Nanobody design against Aquifex aeolicus holo-[acyl-carrier-protein] synthase

This site on the holo-[acyl-carrier-protein] synthase of Aquifex aeolicus posed a mixed chemical problem. Its largely helical surface set leucines and aromatic rings among acids and lysines, so a binder had to cover nonpolar patches while leaving nearby charges paired or in water. All structures and binding outcomes described here came from computation, with nothing measured.

Target sequence: MIGVDIVKNERIKDALERFGDKFLDRIYTKRELEYCYAHCDFLPCLAARWAGKEAVLKAFYTEFKIFLRFKEIEILGNRGRPPTVVINREGVEEILKNYEVIVSLSHERDYSVAVAYIKKKS

Starting nanobody (VHH): QVQLQESGGGLVQPGGSLRLSCAASGFTFSDYYMYWVRQAPEKGLEWVSTINTDGSDTYYKDSVKGRFTVSRDNAKNTLYLQMNSLKPEDAAQYYCARNKFEIDNPKYRGQGTQVTVSS

Predicted starting complex, target first:
Amino acid sequence: MIGVDIVKNERIKDALERFGDKFLDRIYTKRELEYCYAHCDFLPCLAARWAGKEAVLKAFYTEFKIFLRFKEIEILGNRGRPPTVVINREGVEEILKNYEVIVSLSHERDYSVAVAYIKKKS
Amino acid sequence: QVQLQESGGGLVQPGGSLRLSCAASGFTFSDYYMYWVRQAPEKGLEWVSTINTDGSDTYYKDSVKGRFTVSRDNAKNTLYLQMNSLKPEDAAQYYCARNKFEIDNPKYRGQGTQVTVSS
């Protein structure tokens, strides 16, 4: 199953201005924030992970009829390497034994895009 | 109006310590993450540390981990940076900011406080 999402990077900035840093606590994990703070492209880093979480959420619902929360979906990665998806949700352990959840991220100055792919393991 | 005033800088020998303070006003301090950044001569702004709203989570640039400790006192609207084992490469003008994007705009930073590390 495939999910896709695109996010305007400035939407993240607008959310921070409107809702304060509580927005970060609600959406991102400590590991995601630690990575993005160290990046020179902080805003695209956050936006790409938002898009990744949305793409995974869409794909996971389509495949399994389970609605994940954003903070249950952790997008971990370095520049130059594919990101790793970690799903921190009770009751899906058997799904995660049998399925791979893969994400690819890309961004430009204004937009970030993510594709999620859920594949049954051989 | 958001106001941030840094203090506590000075001249110190390598291996020494300093404690920086940032007095905040004009906003609800406890609702915001706070940031320390620094700027060496002829260099851009460099992120140093972040602390969340209640101080339960702290974040550090790799080169300062284990030497610097960020903290906050929400009752006093004050942000702190304890800097231990100072090195010449830590010498810079240090600023505090309310969010990551405001550190690029001089209107939302104080004048900063100078940290000088000399032999």

Numbering is sequential along each chain and follows no antibody scheme. Initially, binder Y33 in CDR1 lay against target D21, L24 and D25, while binder Y35, W47, T50 and Y59 surrounded target Y37. From CDR3, binder F101 reached target K13, L16, F42 and L43. Each step made replacements in the best binder so far, the incumbent.

1. Y32R in CDR1 and N99G in CDR3 had a positive predicted effect and were carried forward. The tyrosine had only grazed target D21, whereas arginine formed a salt bridge with it. Position 99 had no steady contact before or after. Charge pairing was the likelier explanation, although the replacements were not tested separately.

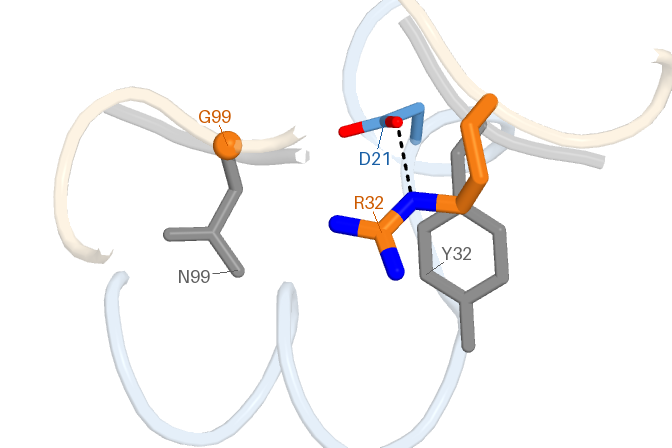
Y32R and N99G with target D21, showing old side chains in gray, new ones in orange and the target in blue. Throughout, dashed lines are the polar contacts of just the one model drawn; the text counts only contacts that most of the models share.

2. Y33R and K100I left predicted binding about the same, and the incumbent stayed. Arginine exchanged the tyrosine's hydrogen bond to target D25 for a salt bridge but gave up packing against L24 and D25, possibly an even trade. In CDR3, isoleucine touched target F42, where lysine had also reached Y37.

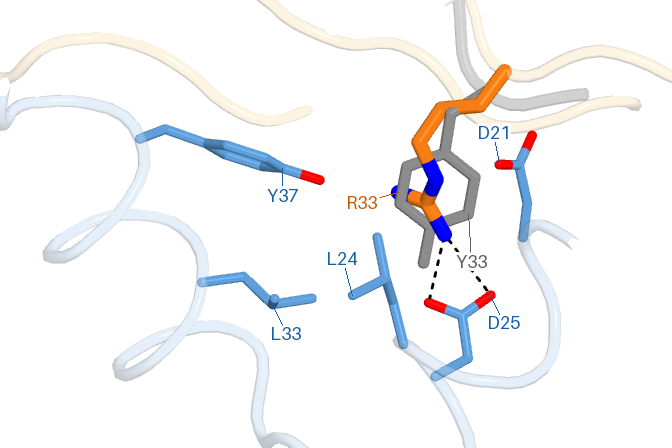
Y33R with target D21, L24, D25, L33 and Y37.

3. Y59H and K100R were computed to be unfavorable and were dropped. In CDR2, histidine gained a hydrogen bond to the backbone of target K30 but lost L33. Arginine bonded to the backbone of target H39 but lost Y37. The new polar contacts may not have repaid the lost packing.

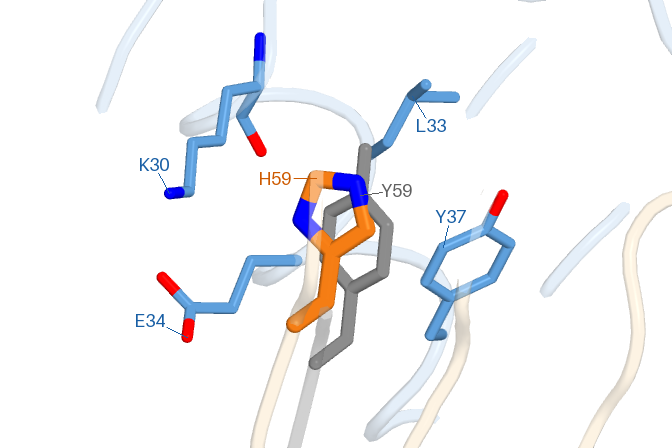
Y59H with target K30, L33, E34 and Y37.

4. The predicted effect of K100Y and I103Y, both in CDR3, was neutral, so neither was kept. Tyrosine at 100 lay against target Y37 and F42, as lysine had, and position 103 still found no lasting partner. The added rings apparently covered little that was new.

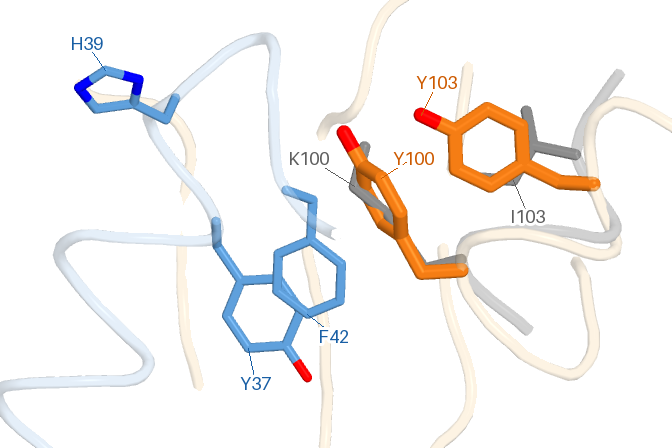
K100Y and I103Y with target Y37, H39 and F42.

5. D57E and T58Q in CDR2 made little difference to predicted binding, and the incumbent stood. Either acid at 57 only brushed target K30, while position 58 gained a backbone hydrogen bond to it. Losses elsewhere, including the hydrogen bond from binder Y35 to target Y37, may have offset this.

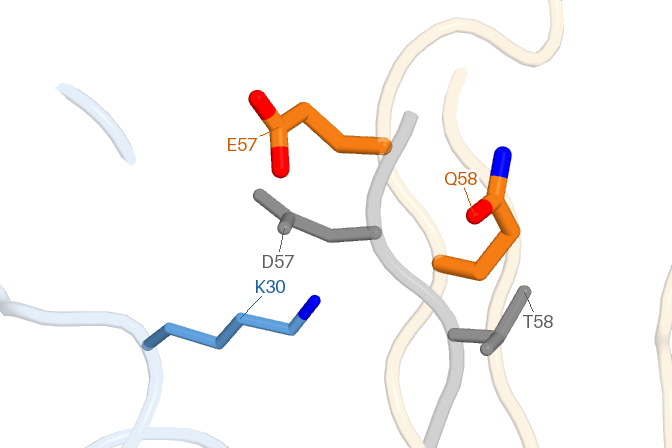
T58Q and D57E with target K30.

6. With Y59W and F101H, predicted binding was far stronger, and this design became the incumbent. Tryptophan kept the tyrosine's packing against target K30, L33, E34 and Y37 and added a hydrogen bond to the K30 backbone. Binder D57 also formed a salt bridge with that lysine, and the T58 backbone bonded to it. Histidine at 101 retained target L16 and L43 but lost K13 and F42. The indole, a broad ring with an NH donor, plausibly drove the gain, though this step did not isolate it.

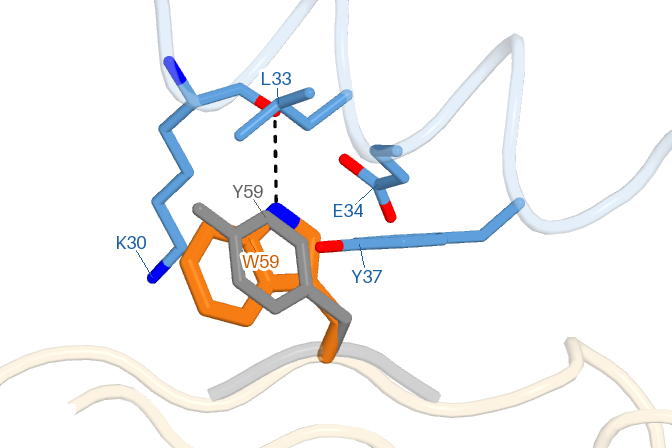
Y59W with target K30, L33, E34 and Y37.

7. R32Y and T58D had a negative predicted effect and were discarded. Arginine, by now only marginally in contact with target D21, gave way to a tyrosine resting on G20. Position 58 kept its backbone bond to target K30. These contacts did not clearly explain the decline.

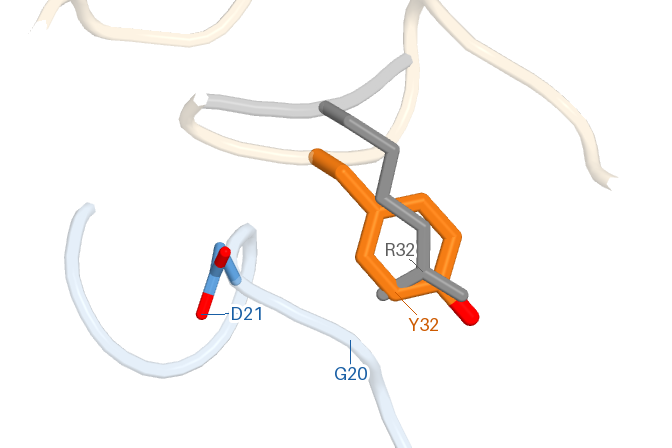
R32Y with target G20 and D21.

8. D31N and W59Y were computed to be strongly unfavorable, leaving the incumbent in place. Position 31 in CDR1 stayed at the fringe of target D21. Tyrosine at 59 kept the same packing partners but lost the bond to the target K30 backbone, and binder Y33 lost packing against target L24 and D25. This supported a preference for tryptophan at 59.

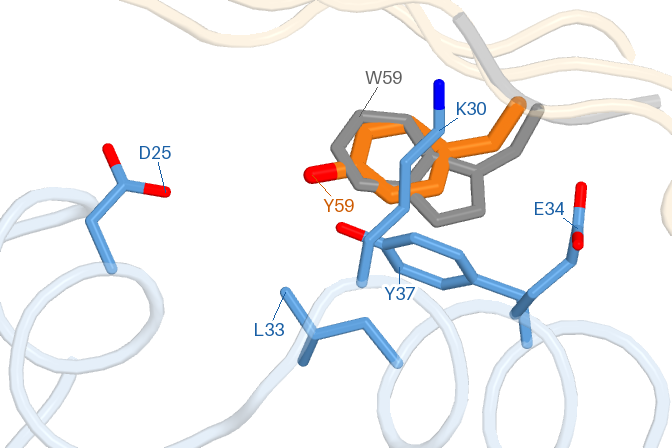
W59Y with target D25, K30, L33, E34 and Y37.

9. G99N and K100Y gave slightly stronger predicted binding and entered the incumbent. The restored asparagine had no stable contact. Tyrosine met both target Y37 and F42, whereas lysine in the preceding incumbent reached only F42. Aromatic packing may have helped, but K100Y had also been part of the neutral step 4.

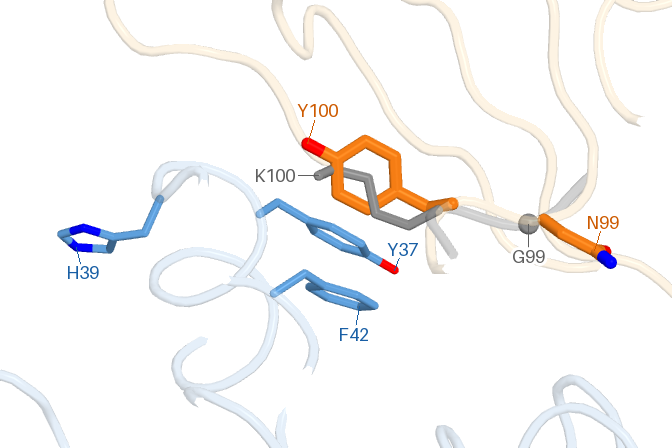
K100Y and G99N with target Y37, H39 and F42.

10. Y33F and T58Q were computed to be neutral and were not adopted. Phenylalanine lost the hydrogen bond to target D25 but preserved packing against D21, L24 and D25, suggesting that the ring mattered more than its hydroxyl. Position 58 still held target K30 through its own backbone.

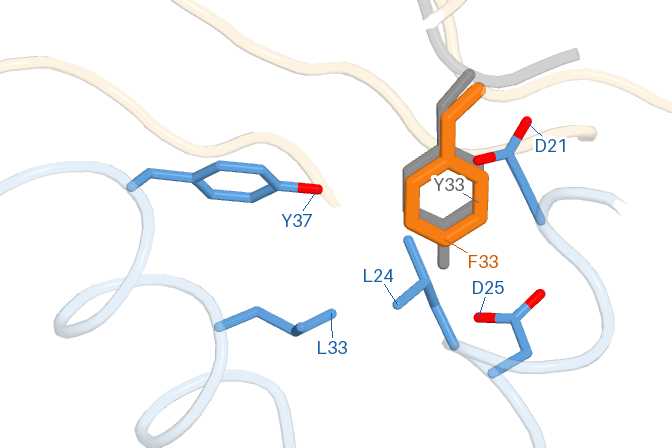
Y33F with target D21, L24, D25, L33 and Y37.

11. Predicted binding was weaker with Y35I and D57E, so both were dropped. Isoleucine scarcely reached target Y37, which the CDR1 tyrosine had both packed against and hydrogen-bonded, and binder W59 lost that ring too. Glutamate preserved the salt bridge to target K30, making position 35 the likelier cause.

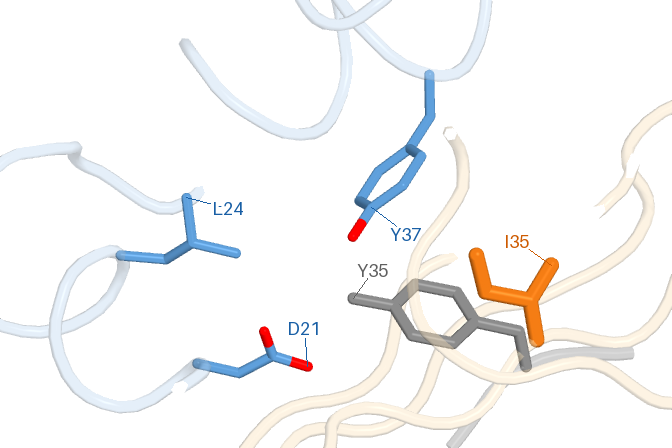
Y35I with target D21, L24 and Y37.

12. Y100M and H101W produced no appreciable change in predicted binding, and the incumbent remained. Methionine covered target Y37 and F42 as tyrosine had. Tryptophan met target L16, F42 and L43, matching histidine in this incumbent. The nonpolar patch seemed to accept quite different shapes.

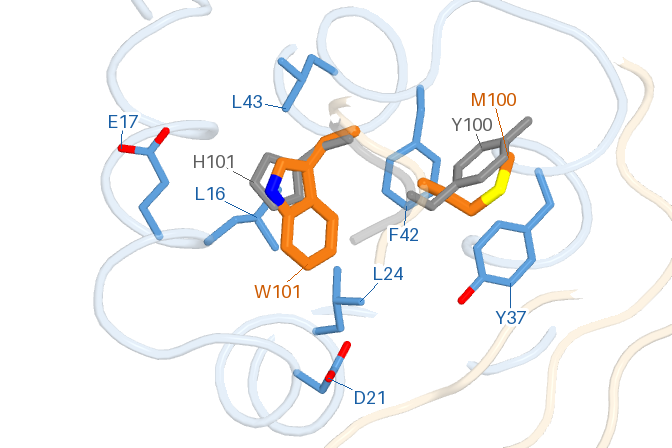
H101W and Y100M with target residues including L16, Y37, F42 and L43.

13. The predicted effect of Y33D and E102R was strongly negative, and the pair was rejected. The binder could not be placed reliably, so its new contacts were uninterpretable. Aspartate would have put an acid in place of a ring beside target D21 and D25, perhaps outweighing any relief of the repulsion between binder E102 and target E17.

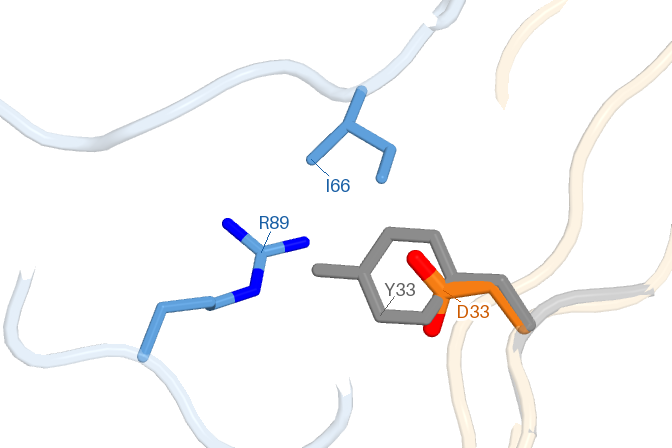
Y33D, with the old binder laid onto the new pose and target I66 and R89 drawn.

14. D31R and T58D weakened predicted binding and were set aside. Arginine, like the aspartate before it, hardly engaged target D21, while binder D58 added a salt bridge to target K30. However, binder Y33 lost its hold on target D25, and binder Y35 its hydrogen bond to target Y37, which may have cost more.

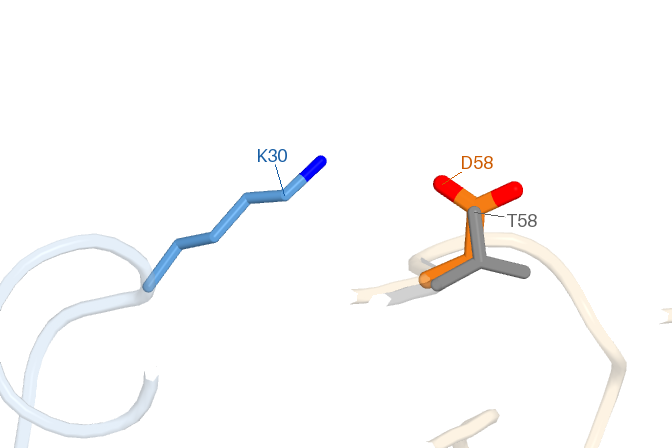
T58D with target K30.

15. R32G and W59E were computed to be highly unfavorable, and the incumbent was retained. No trustworthy arrangement of the complex emerged. Arginine had only skimmed target D21, so the likelier damage lay in exchanging the well-packed indole for a negative charge near target E34, though glycine might also have loosened CDR1.

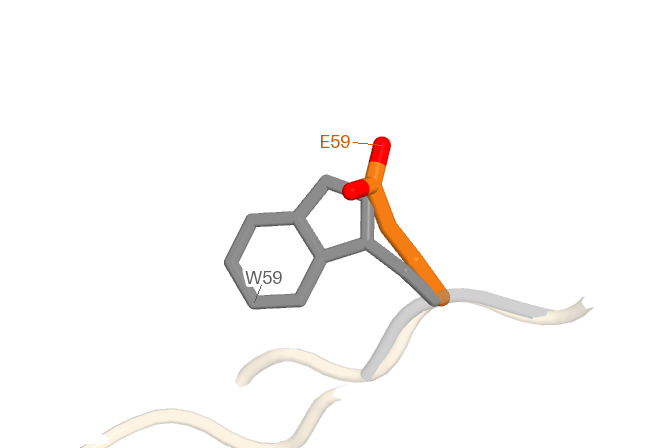
W59E, with the old binder laid onto the new pose and no target residue near enough to draw.

16. Predicted binding was much weaker with W59Y and Y100L, and neither was kept. Leucine preserved contact with target Y37 and F42. Tyrosine at 59 again lacked the bond to the target K30 backbone, and binder Y33 again lost target L24 and D25. The resemblance to step 8 pointed toward position 59.

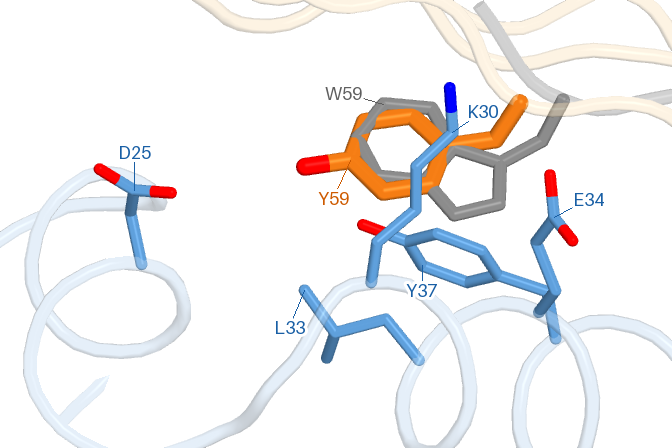
W59Y with target D25, K30, L33, E34 and Y37.

17. H101Y and E102Y had a negative predicted effect and were not retained. Tyrosine at 102 replaced a like-charge approach to target E17 with a hydrogen bond and packing. Tyrosine at 101, however, gained target K13 at the expense of L16 and F42. Uncovering those nonpolar residues may have outweighed the gain.

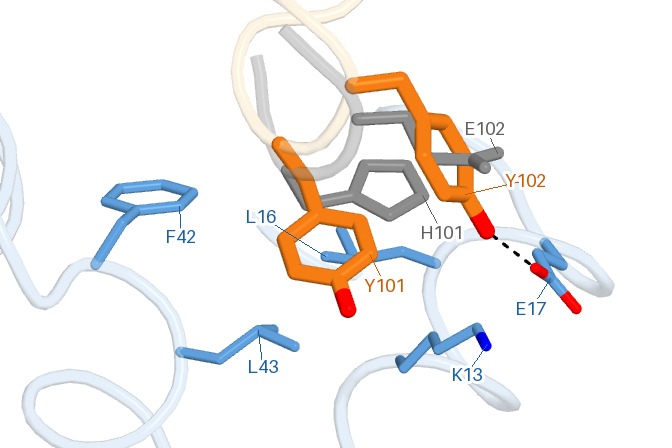
H101Y and E102Y with target K13, L16, E17, F42 and L43.

18. W59Y and Y100F were computed to be unfavorable, so the incumbent stayed. Phenylalanine maintained packing against target Y37 and F42, while position 59 once more lost its bond to the target K30 backbone. Every return to tyrosine there had fared worse, though always alongside another replacement.

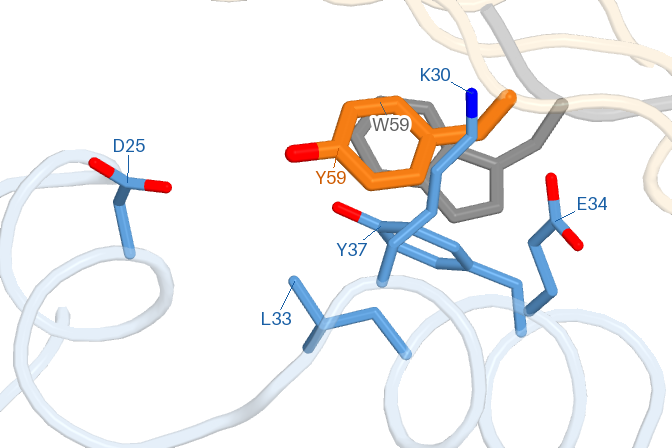
W59Y with target D25, K30, L33, E34 and Y37.

The best design overall came from step 9 and carried Y32R, Y59W, K100Y and F101H. Its predicted binding was far stronger than that of the start, and its interface was modelled with confidence.

Final sequence: QVQLQESGGGLVQPGGSLRLSCAASGFTFSDRYMYWVRQAPEKGLEWVSTINTDGSDTWYKDSVKGRFTVSRDNAKNTLYLQMNSLKPEDAAQYYCARNYHEIDNPKYRGQGTQVTVSS

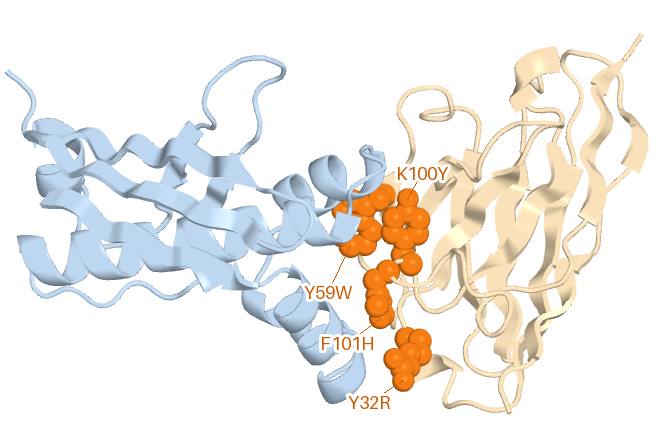
The final complex, with the target in pale blue, the binder in pale orange and side chains that differ from the start as orange spheres.

The predictions favored an aromatic interface carried by binder positions 33, 35 and 59. Tryptophan at 59 spanned target K30, L33, E34 and Y37 while bonding to the backbone. Histidine made that bond too, in a poorer design, so breadth probably mattered as well. Tyrosine suited position 35 against target Y37, supported by binder W47 and T50. Position 33 accepted tyrosine, phenylalanine or arginine beside the target's acids. Around this core, binder D57 and K65 paired with target K30 and E34, respectively, and arginine at 32 plausibly complemented target D21.

In CDR3, the predictions favored covering target Y37 and F42 with tyrosine or methionine at 100, and target L16, F42 and L43 with histidine or tryptophan at 101. They disfavored designs with acids at 33, 58 or 59, smaller rings at 59, isoleucine at 35 or tyrosine at 101, although each was tested as part of a pair. An added salt bridge or hydrogen bond generally brought no predicted gain when packing around binder positions 33, 35 and 59 was lost.